# Reading the interface between a minibinder and an alkylhydroperoxidase

The starting design is a 64-residue minibinder that lays its second and third helices against an alkylhydroperoxidase from Bacteroidota. All structures and binding effects described here are computed predictions, not laboratory measurements.

Target sequence: MEKRISIHNLEPKAYKALIGLEEYLSNTDISLTLKQLIKIRSSQINNCAFCINMHTKEALANGETQRRIFLLSAWREALDFYTDQEKVVIEMTEEITLIHQHGLRSETYQKALKVFNENQIAQIIMAIITINTWNRIAVSTHKPIVD

Starting design: MSRFERYAARVKAEHPGDEDVIDDVDAGVFFYVMMSGFAPDDQLSPATVESTAEIVEDIERKVQ

The predicted pose of the binder on its target:
């Protein structure tokens, strides 16, 4: 894989702006478990190996299970492993990440209203946007897996 | 491990089960790795050193 630029080394103000988004997300009503599912599912869809590696390690360290992570890409055939809130969040993550297909579908938005308030829905949308931003940075700059 | 990674691990160990602290520390580690690629402490760019110090300050405010 060809070596590419470090955006932070060239444009550190860009990362400073992204730190502001992460500070926002740390003060939301969205649970750590839901945030971790968002990060992993988006990273799977975007084929971001760096992000998958980092966020699965974070989730496991914080009590998430290997089985739930392994099943996540096929969650529709493993519904008993996820709560109603988790299923809606995973579905929103897929649709907003694959924004070009159908956007956030009306059916999904209506399900979200049944299990979240409107402020939480805004927070979930912003969490999904933020991880997609990181996925795009990592993939575009060929960020290698490092351990 | 870098000095930052040892710091991050210590903060999480001192605040077990505190989801707000865990979230902040994990975000900080992610930023650190994106910036540094786990380069040795003496090879970090000046921008990375400066941004890492800011991340530490943010974590310290959360745990105060």
């Amino acid at each position: 894989m060809e070596k590419r630029i470090s955006i932070h080394n060239l444009e550190p103000k860009a990362y400073k702006a992204l730190i502001g988004l992460e500070e926002y997300l740390s003060n939301t009503d969205i649970s750590l478990t839901l945030k971790q599912l968002i990060k992993i599912r988006s990273s799977q869809i975007n084929n971001c190996a760096f992000c998958i590696n980092m966020h699965t390690k974070e989730a496991l360290a914080n009590g998430e299970t290997q089985r739930r992570i392994f099943l996540l890409s096929a969650w529709r055939e493993a519904l008993d492993f996820y709560t109603d809130q988790e299923k809606v969040v995973i579905e929103m993550t897929e649709e907003i990440t694959l924004i070009h297909q159908h956007g956030l579908r009306s059916e999904t938005y209506q399900k979200a209203l049944k299990v979240f308030n409107e402020n939480q829905i805004a927070q979930i949308i912003m969490a999904i946007i933020t991880i997609n931003t990181w996925n795009r940075i990592a993939v575009s700059t060929h960020k290698p897996i490092v351990d | 491990m870098s000095r930052f990674e040892r710091y991050a691990a210590r903060v999480k160990a001192e605040h077990p089960g505190d989801e707000d602290v865990i979230d902040d520390v994990d975000a900080g580690v992610f930023f650190y790795v994106m910036m540094s690629g786990f380069a040795p402490d003496d090879q970090l760019s000046p921008a990375t050193v400066e941004s890492t110090a800011e991340i530490v300050e943010d974590i310290e405010r959360k745990v105060q």

On binder helix 2, Phe30, Phe31 and Met34 gather around the target's Trp134, in a largely hydrophobic patch that includes Tyr15 and Phe50. The acidic beginning of that helix lies near target Ser26, Leu32 and Lys35, while helix 3 runs past target His8, Lys16 and Glu23. Each mutant alters the best binder so far, called the incumbent, and is compared with it.

## Helix 2 and its surroundings

What does Gly37Trp do in the loop after helix 2? The mutant underperforms heavily in silico. Glycine has no steady contact with the target, and with tryptophan the binder cannot be placed reliably. The loop may need glycine's flexibility or small size.

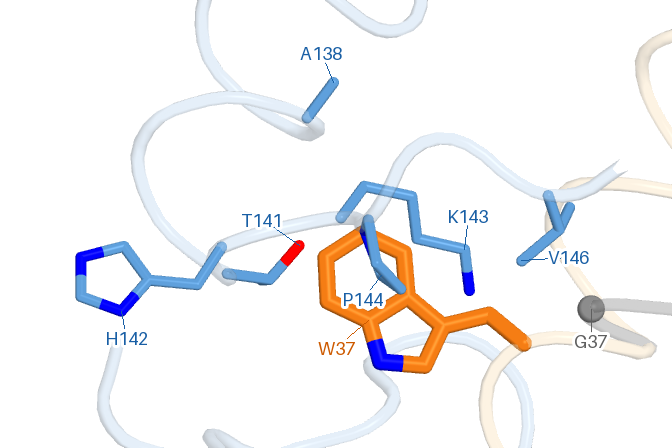
Gly37Trp is overlaid on the earlier pose near target His142, Lys143 and Pro144, with the old side chain gray, the new one orange and target residues blue. These views use one predicted model apiece and draw its polar contacts as dashes; the text follows the consensus of the predictions, so the two can differ.

How does Asp26Pro fare within helix 2? It underperforms in silico by a wide margin. The aspartate hydrogen-bonds to target Asn62, despite lying near the like-charged Glu58. Proline yields no dependable pose, plausibly because it removes that bond and disrupts the helix.

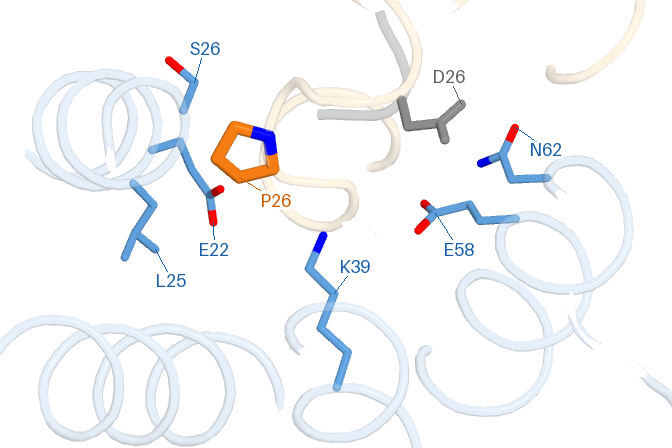
Asp26Pro is overlaid on the earlier pose near target Glu58 and Asn62.

What follows from pairing Met34Glu with Glu54Trp? In silico, the pair underperforms severely. Binder Met34 nestles among target Phe50, Trp134 and Ala138, and binder Glu54 forms a salt bridge with target Lys16. The mutant's placement is uncertain, and either burying a charge or losing the bridge could be responsible.

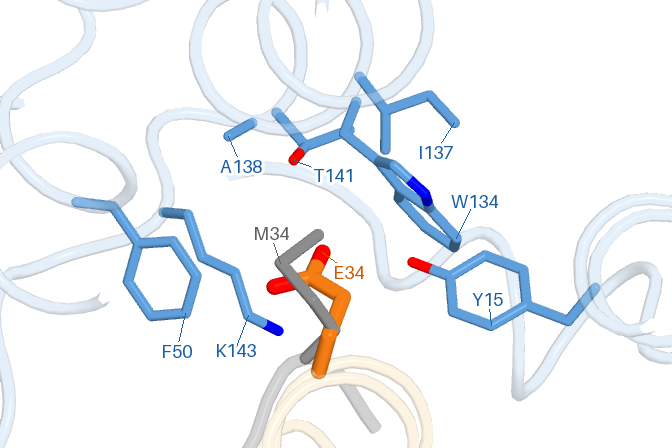
Met34Glu is overlaid on the earlier pose among target Phe50, Trp134 and Ala138.

Does Val63Ile matter at the end of helix 3? The mutant is about level with the incumbent in silico. Neither side chain steadily touches the target, and the starting design stays.

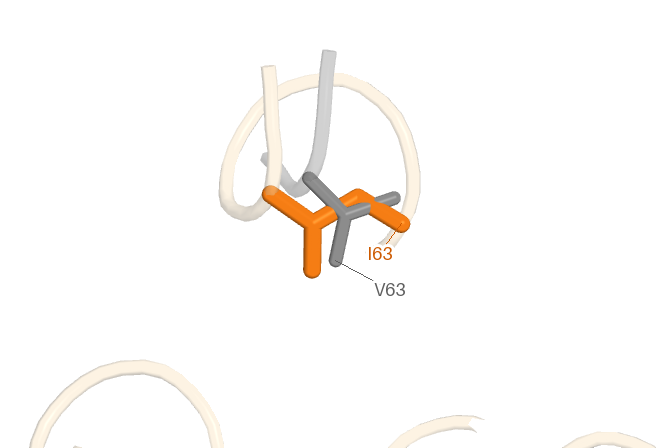
Val63Ile is shown with no target residue close enough to draw.

What happens with Asp23His, early in helix 2? It outperforms the starting design in silico and becomes the incumbent. Aspartate touches target Leu32 and forms a salt bridge with Lys35. Histidine instead hydrogen-bonds to target Glu22 and Lys35 and rests against Leu25 and Ser26. A compact ring that both donates and accepts hydrogen bonds seems to suit this site of mixed charge.

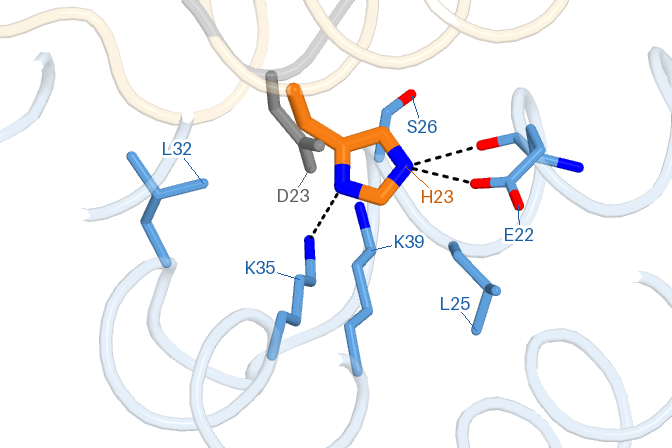
Asp23His is shown with target Glu22, Leu25, Ser26 and Lys35.

How do Glu19Pro and Ala47Arg behave together? They underperform sharply in silico. Binder Glu19 hydrogen-bonds to the backbone of target Leu32, and binder Ala47 fits against target His8 and Pro12. No trustworthy pose emerges for the mutant. Proline may distort helix 2, or arginine may crowd the start of helix 3.

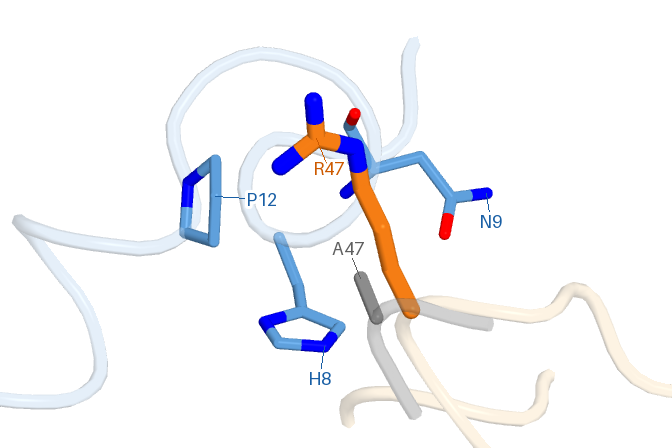
Ala47Arg is shown beside target His8, Asn9 and Pro12.

What does a different ring, His23Tyr, do? This mutant greatly underperforms in silico. Histidine links target Glu22 and Lys35, whereas tyrosine leaves the binder without a reliable placement. It is probably too long to reproduce that geometry.

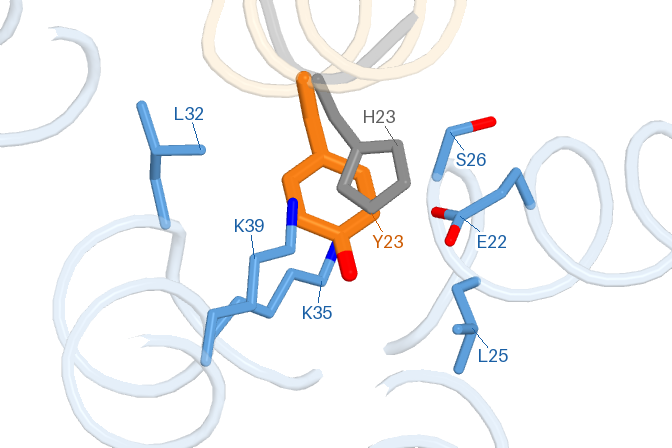
His23Tyr is overlaid on the earlier pose near target Glu22 and Lys35.

## The face shared by helices 2 and 3

What comes of Ser51Leu on helix 3? The mutant outperforms the incumbent in silico and replaces it. Serine hydrogen-bonds to target His8, while leucine reaches target Pro12, Tyr15, Lys16 and Ile19. Covering their nonpolar surfaces probably helps, and His8 finds new hydrogen-bond partners in the binder's Thr48 and Met35 backbone.

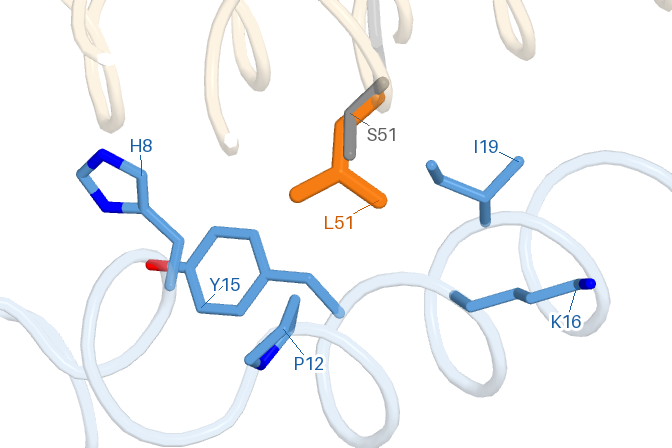
Ser51Leu is shown among target His8, Pro12, Tyr15, Lys16 and Ile19.

How does helix 2 respond to Ala27His with Phe31Tyr? The combination underperforms badly in silico. Binder Ala27 sits against target Glu22, and binder Phe31 against target Leu18, Ile19 and Trp134. The mutant has no convincing pose, which could reflect crowding by histidine, a buried tyrosine hydroxyl, or both.

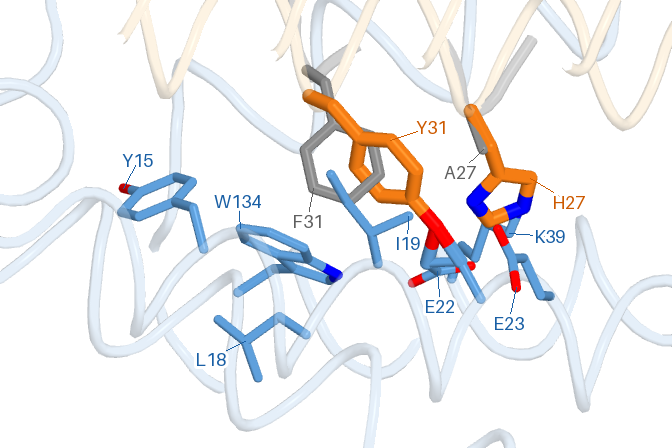
Ala27His and Phe31Tyr are shown near target Leu18, Ile19, Glu22 and Trp134.

What about Asp20Ser with Asp24Leu on the same helix? Together they outperform the incumbent in silico, and both are kept. Binder Ser20 hydrogen-bonds to target Asn27 and the Ser26 backbone, where aspartate simply leaned on Ser26. Position 24 trades a hydrogen bond to target Ser26 for contact with Glu23. Shedding negative charge near that glutamate may help, although neither mutation is tested alone.

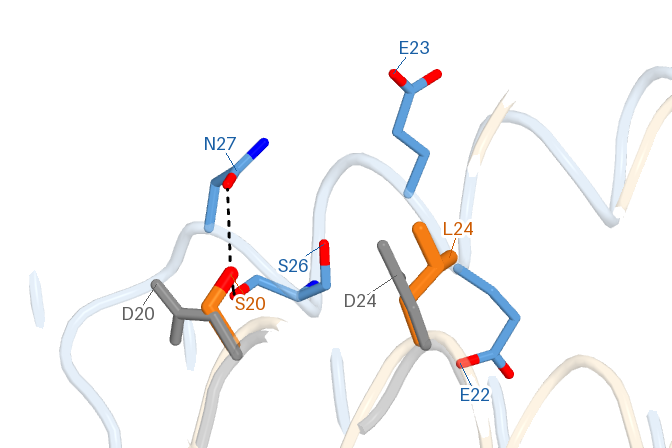
Asp20Ser and Asp24Leu are shown with target Glu23, Ser26 and Asn27.

## The hydrophobic patch and the adjoining loop

What is the effect of Phe38Gly in the loop? In silico it roughly matches the incumbent, which stays. Phenylalanine lies against target Val146 and Asp147, whereas glycine only grazes Val146. Binder Val33 picks up contact with that valine, perhaps compensating.

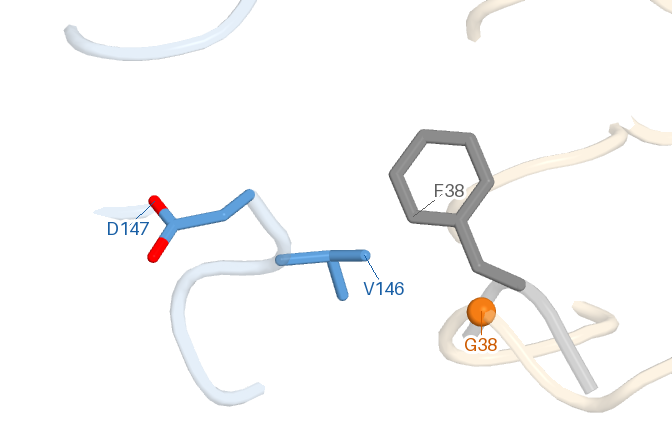
Phe38Gly is shown beside target Val146 and Asp147.

How does Met34His fare in the patch? It performs about equally in silico and is not adopted. Histidine retains methionine's contacts with target Phe50, Trp134 and Lys143, loses Ala138 and hydrogen-bonds to Tyr15. The site apparently tolerates a polar ring that preserves most of the packing.

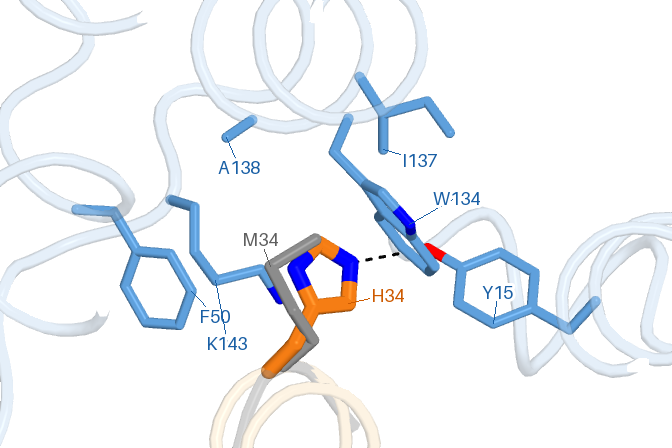
Met34His is shown among target Tyr15, Phe50, Trp134 and Lys143.

Where does Val29Ala with Leu51Tyr stand? It underperforms the incumbent by far in silico. Binder position 29 only brushes target Met54 with either side chain. Binder Tyr51 hydrogen-bonds to the backbone of target Pro12 and Lys13 but loses leucine's contact with Tyr15, and binder Ala47 and Glu54 also lose packing. The larger ring may displace helix 3, though Val29Ala could also weaken the binder's fold.

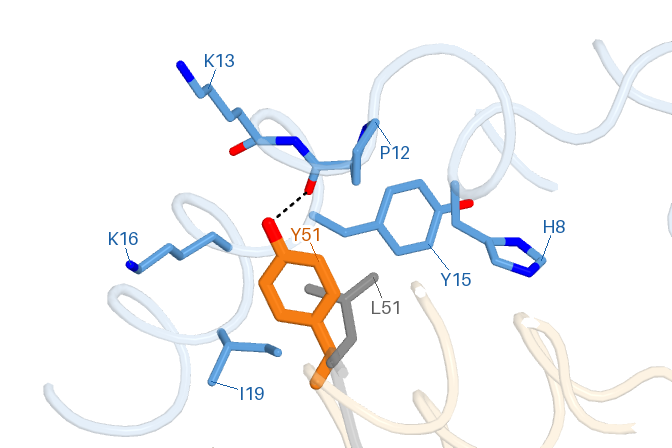
Leu51Tyr is shown with target Pro12, Lys13, Tyr15 and Lys16.

What does Ala27Gly change in helix 2? The mutant underperforms in silico. Alanine's methyl group rests on target Glu22, which glycine scarcely reaches, and binder His23 loses its hydrogen bond to target Lys35. Glycine may also loosen the helix.

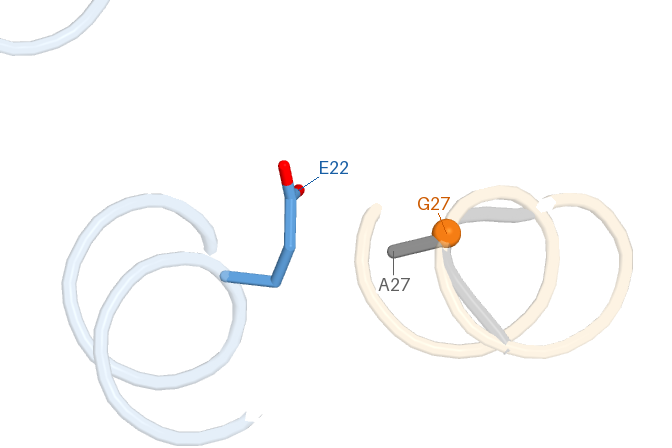
Ala27Gly is shown next to target Glu22.

How does the loop take Ser45Phe? In silico, it underperforms the incumbent. Serine's hydrogen bond to target Asn9 gives way to a glancing touch, and binder Phe38 shifts from target Val146 and Asp147 to Lys143. A small polar residue seems better suited here.

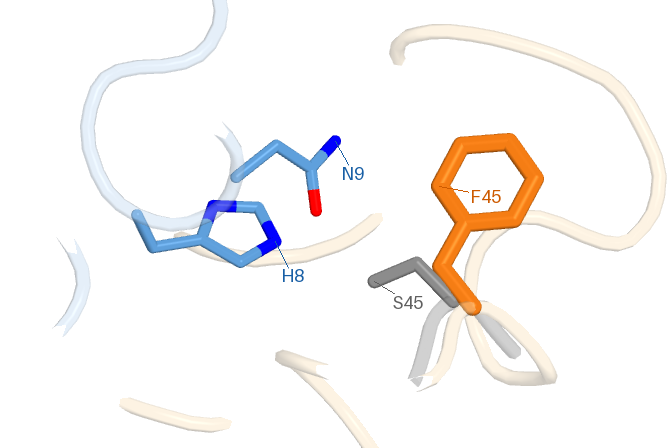
Ser45Phe is shown beside target His8 and Asn9.

What does Phe30Trp do at the heart of the patch? It underperforms in silico. Both rings touch target Phe50, Cys51, Met54, His55 and Trp134, so the local contacts do not explain the result. Farther away, binder Leu24 loses contact with target Glu23.

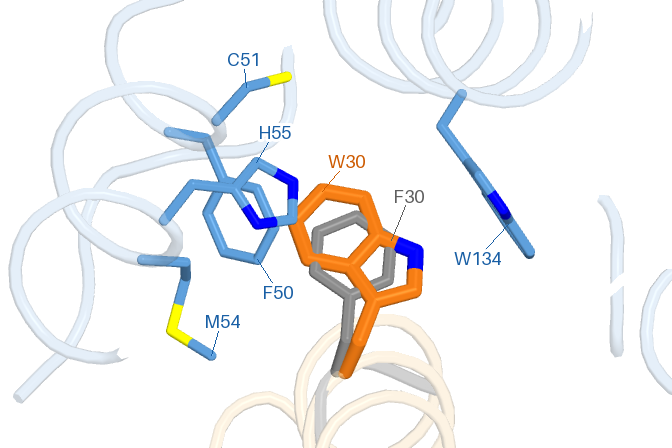
Phe30Trp is shown among target Phe50, Cys51, Met54, His55 and Trp134.

## Helix 3 and the polar rim

What happens when Phe38Gly is paired with Asp58Arg? The mutant outperforms the incumbent in silico, and both mutations carry forward. Binder Gly38 again just skims target Val146. At position 58, aspartate faces the like charge of target Glu23, while arginine forms a salt bridge with it and lies along Ile19. Since Phe38Gly alone changes little, the charge reversal probably supplies the gain.

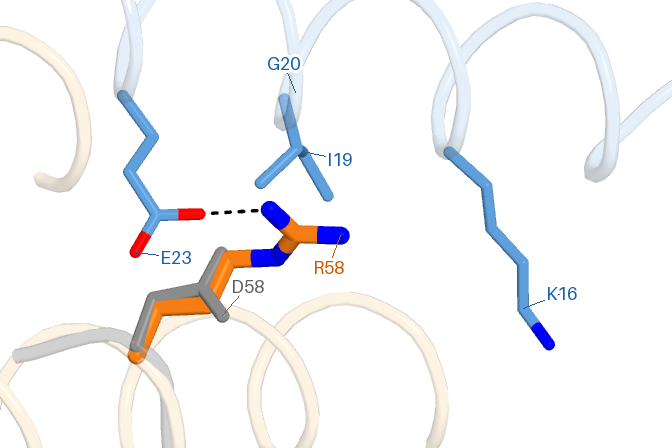
Asp58Arg is shown with target Ile19 and Glu23.

How do Ile22Lys and Leu51Lys fare together? The pair underperforms in silico. Binder position 22 still touches target Leu32, but position 51 keeps only target Pro12, losing Tyr15 and Lys16. Reduced packing and repulsion from that lysine are plausible causes, although the mutations are not separated.

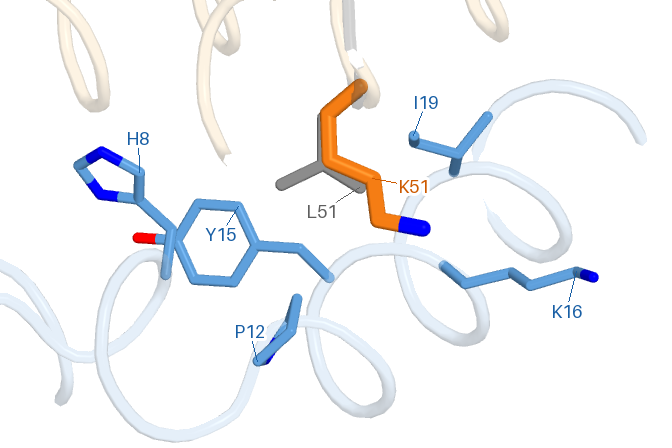
Leu51Lys is shown near target Pro12, Tyr15 and Lys16.

What results from Ser45Asp with Lys62Arg? The mutant roughly ties in silico, so the incumbent stays. Binder position 45 switches its hydrogen bond from target Asn9 to His8, and position 62 keeps its bond to target Ser26 but loses Asn27. These edges appear to accept some polar exchanges.

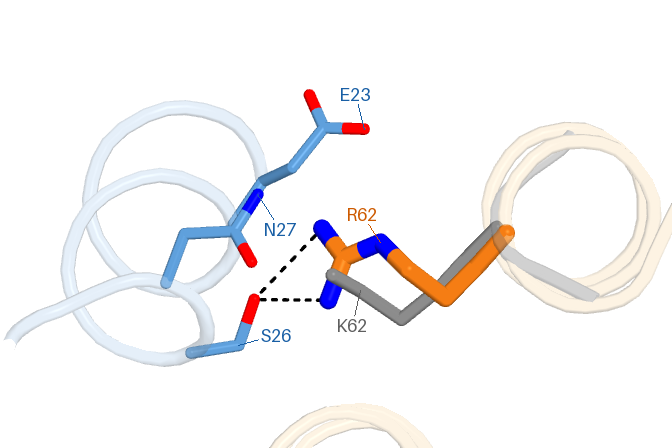
Lys62Arg is shown with target Glu23, Ser26 and Asn27.

## The whole interface

The best design in the series carries Asp20Ser, Asp23His, Asp24Leu, Phe38Gly, Ser51Leu and Asp58Arg. It far outperforms the start in silico, and its interface is predicted with confidence.

Final design: MSRFERYAARVKAEHPGDESVIHLVDAGVFFYVMMSGGAPDDQLSPATVELTAEIVERIERKVQ

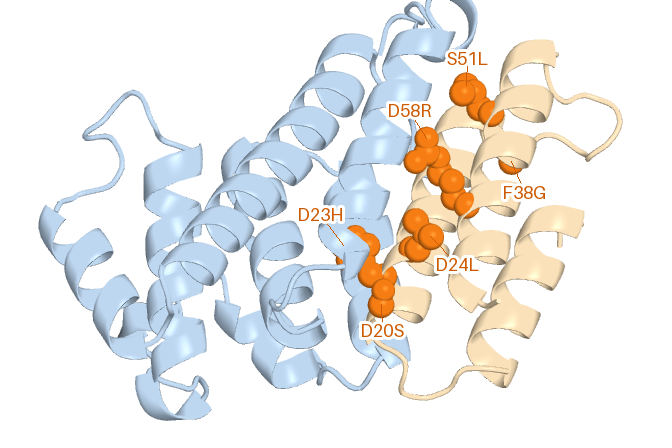
The final complex is shown with the target pale blue, the binder pale orange and the side chains that differ from the start as orange spheres.

The predictions favor a binder whose Phe30, Phe31 and Met34 cover the patch around target Trp134, with histidine tolerated at 34. Nearby, they prefer histidine at binder position 23 to link target Glu22 and Lys35, alanine at 27, and leucine at 51 against target Pro12, Tyr15 and Lys16. Around target Glu23, they favor a less acidic binder, with arginine at 58 and the pairing of serine at 20 with leucine at 24. Binder position 45 appears to suit a small polar side chain, while 38 can do without its ring.

The same predictions argue against proline in helix 2 and against tyrosine at 23, glycine at 27, tryptophan at 30 or 37, and phenylalanine at 45. With less certainty, because the evidence comes from paired mutations, they also discourage charge at 34 or 51 and added bulk at 27, 31, 47 or 51.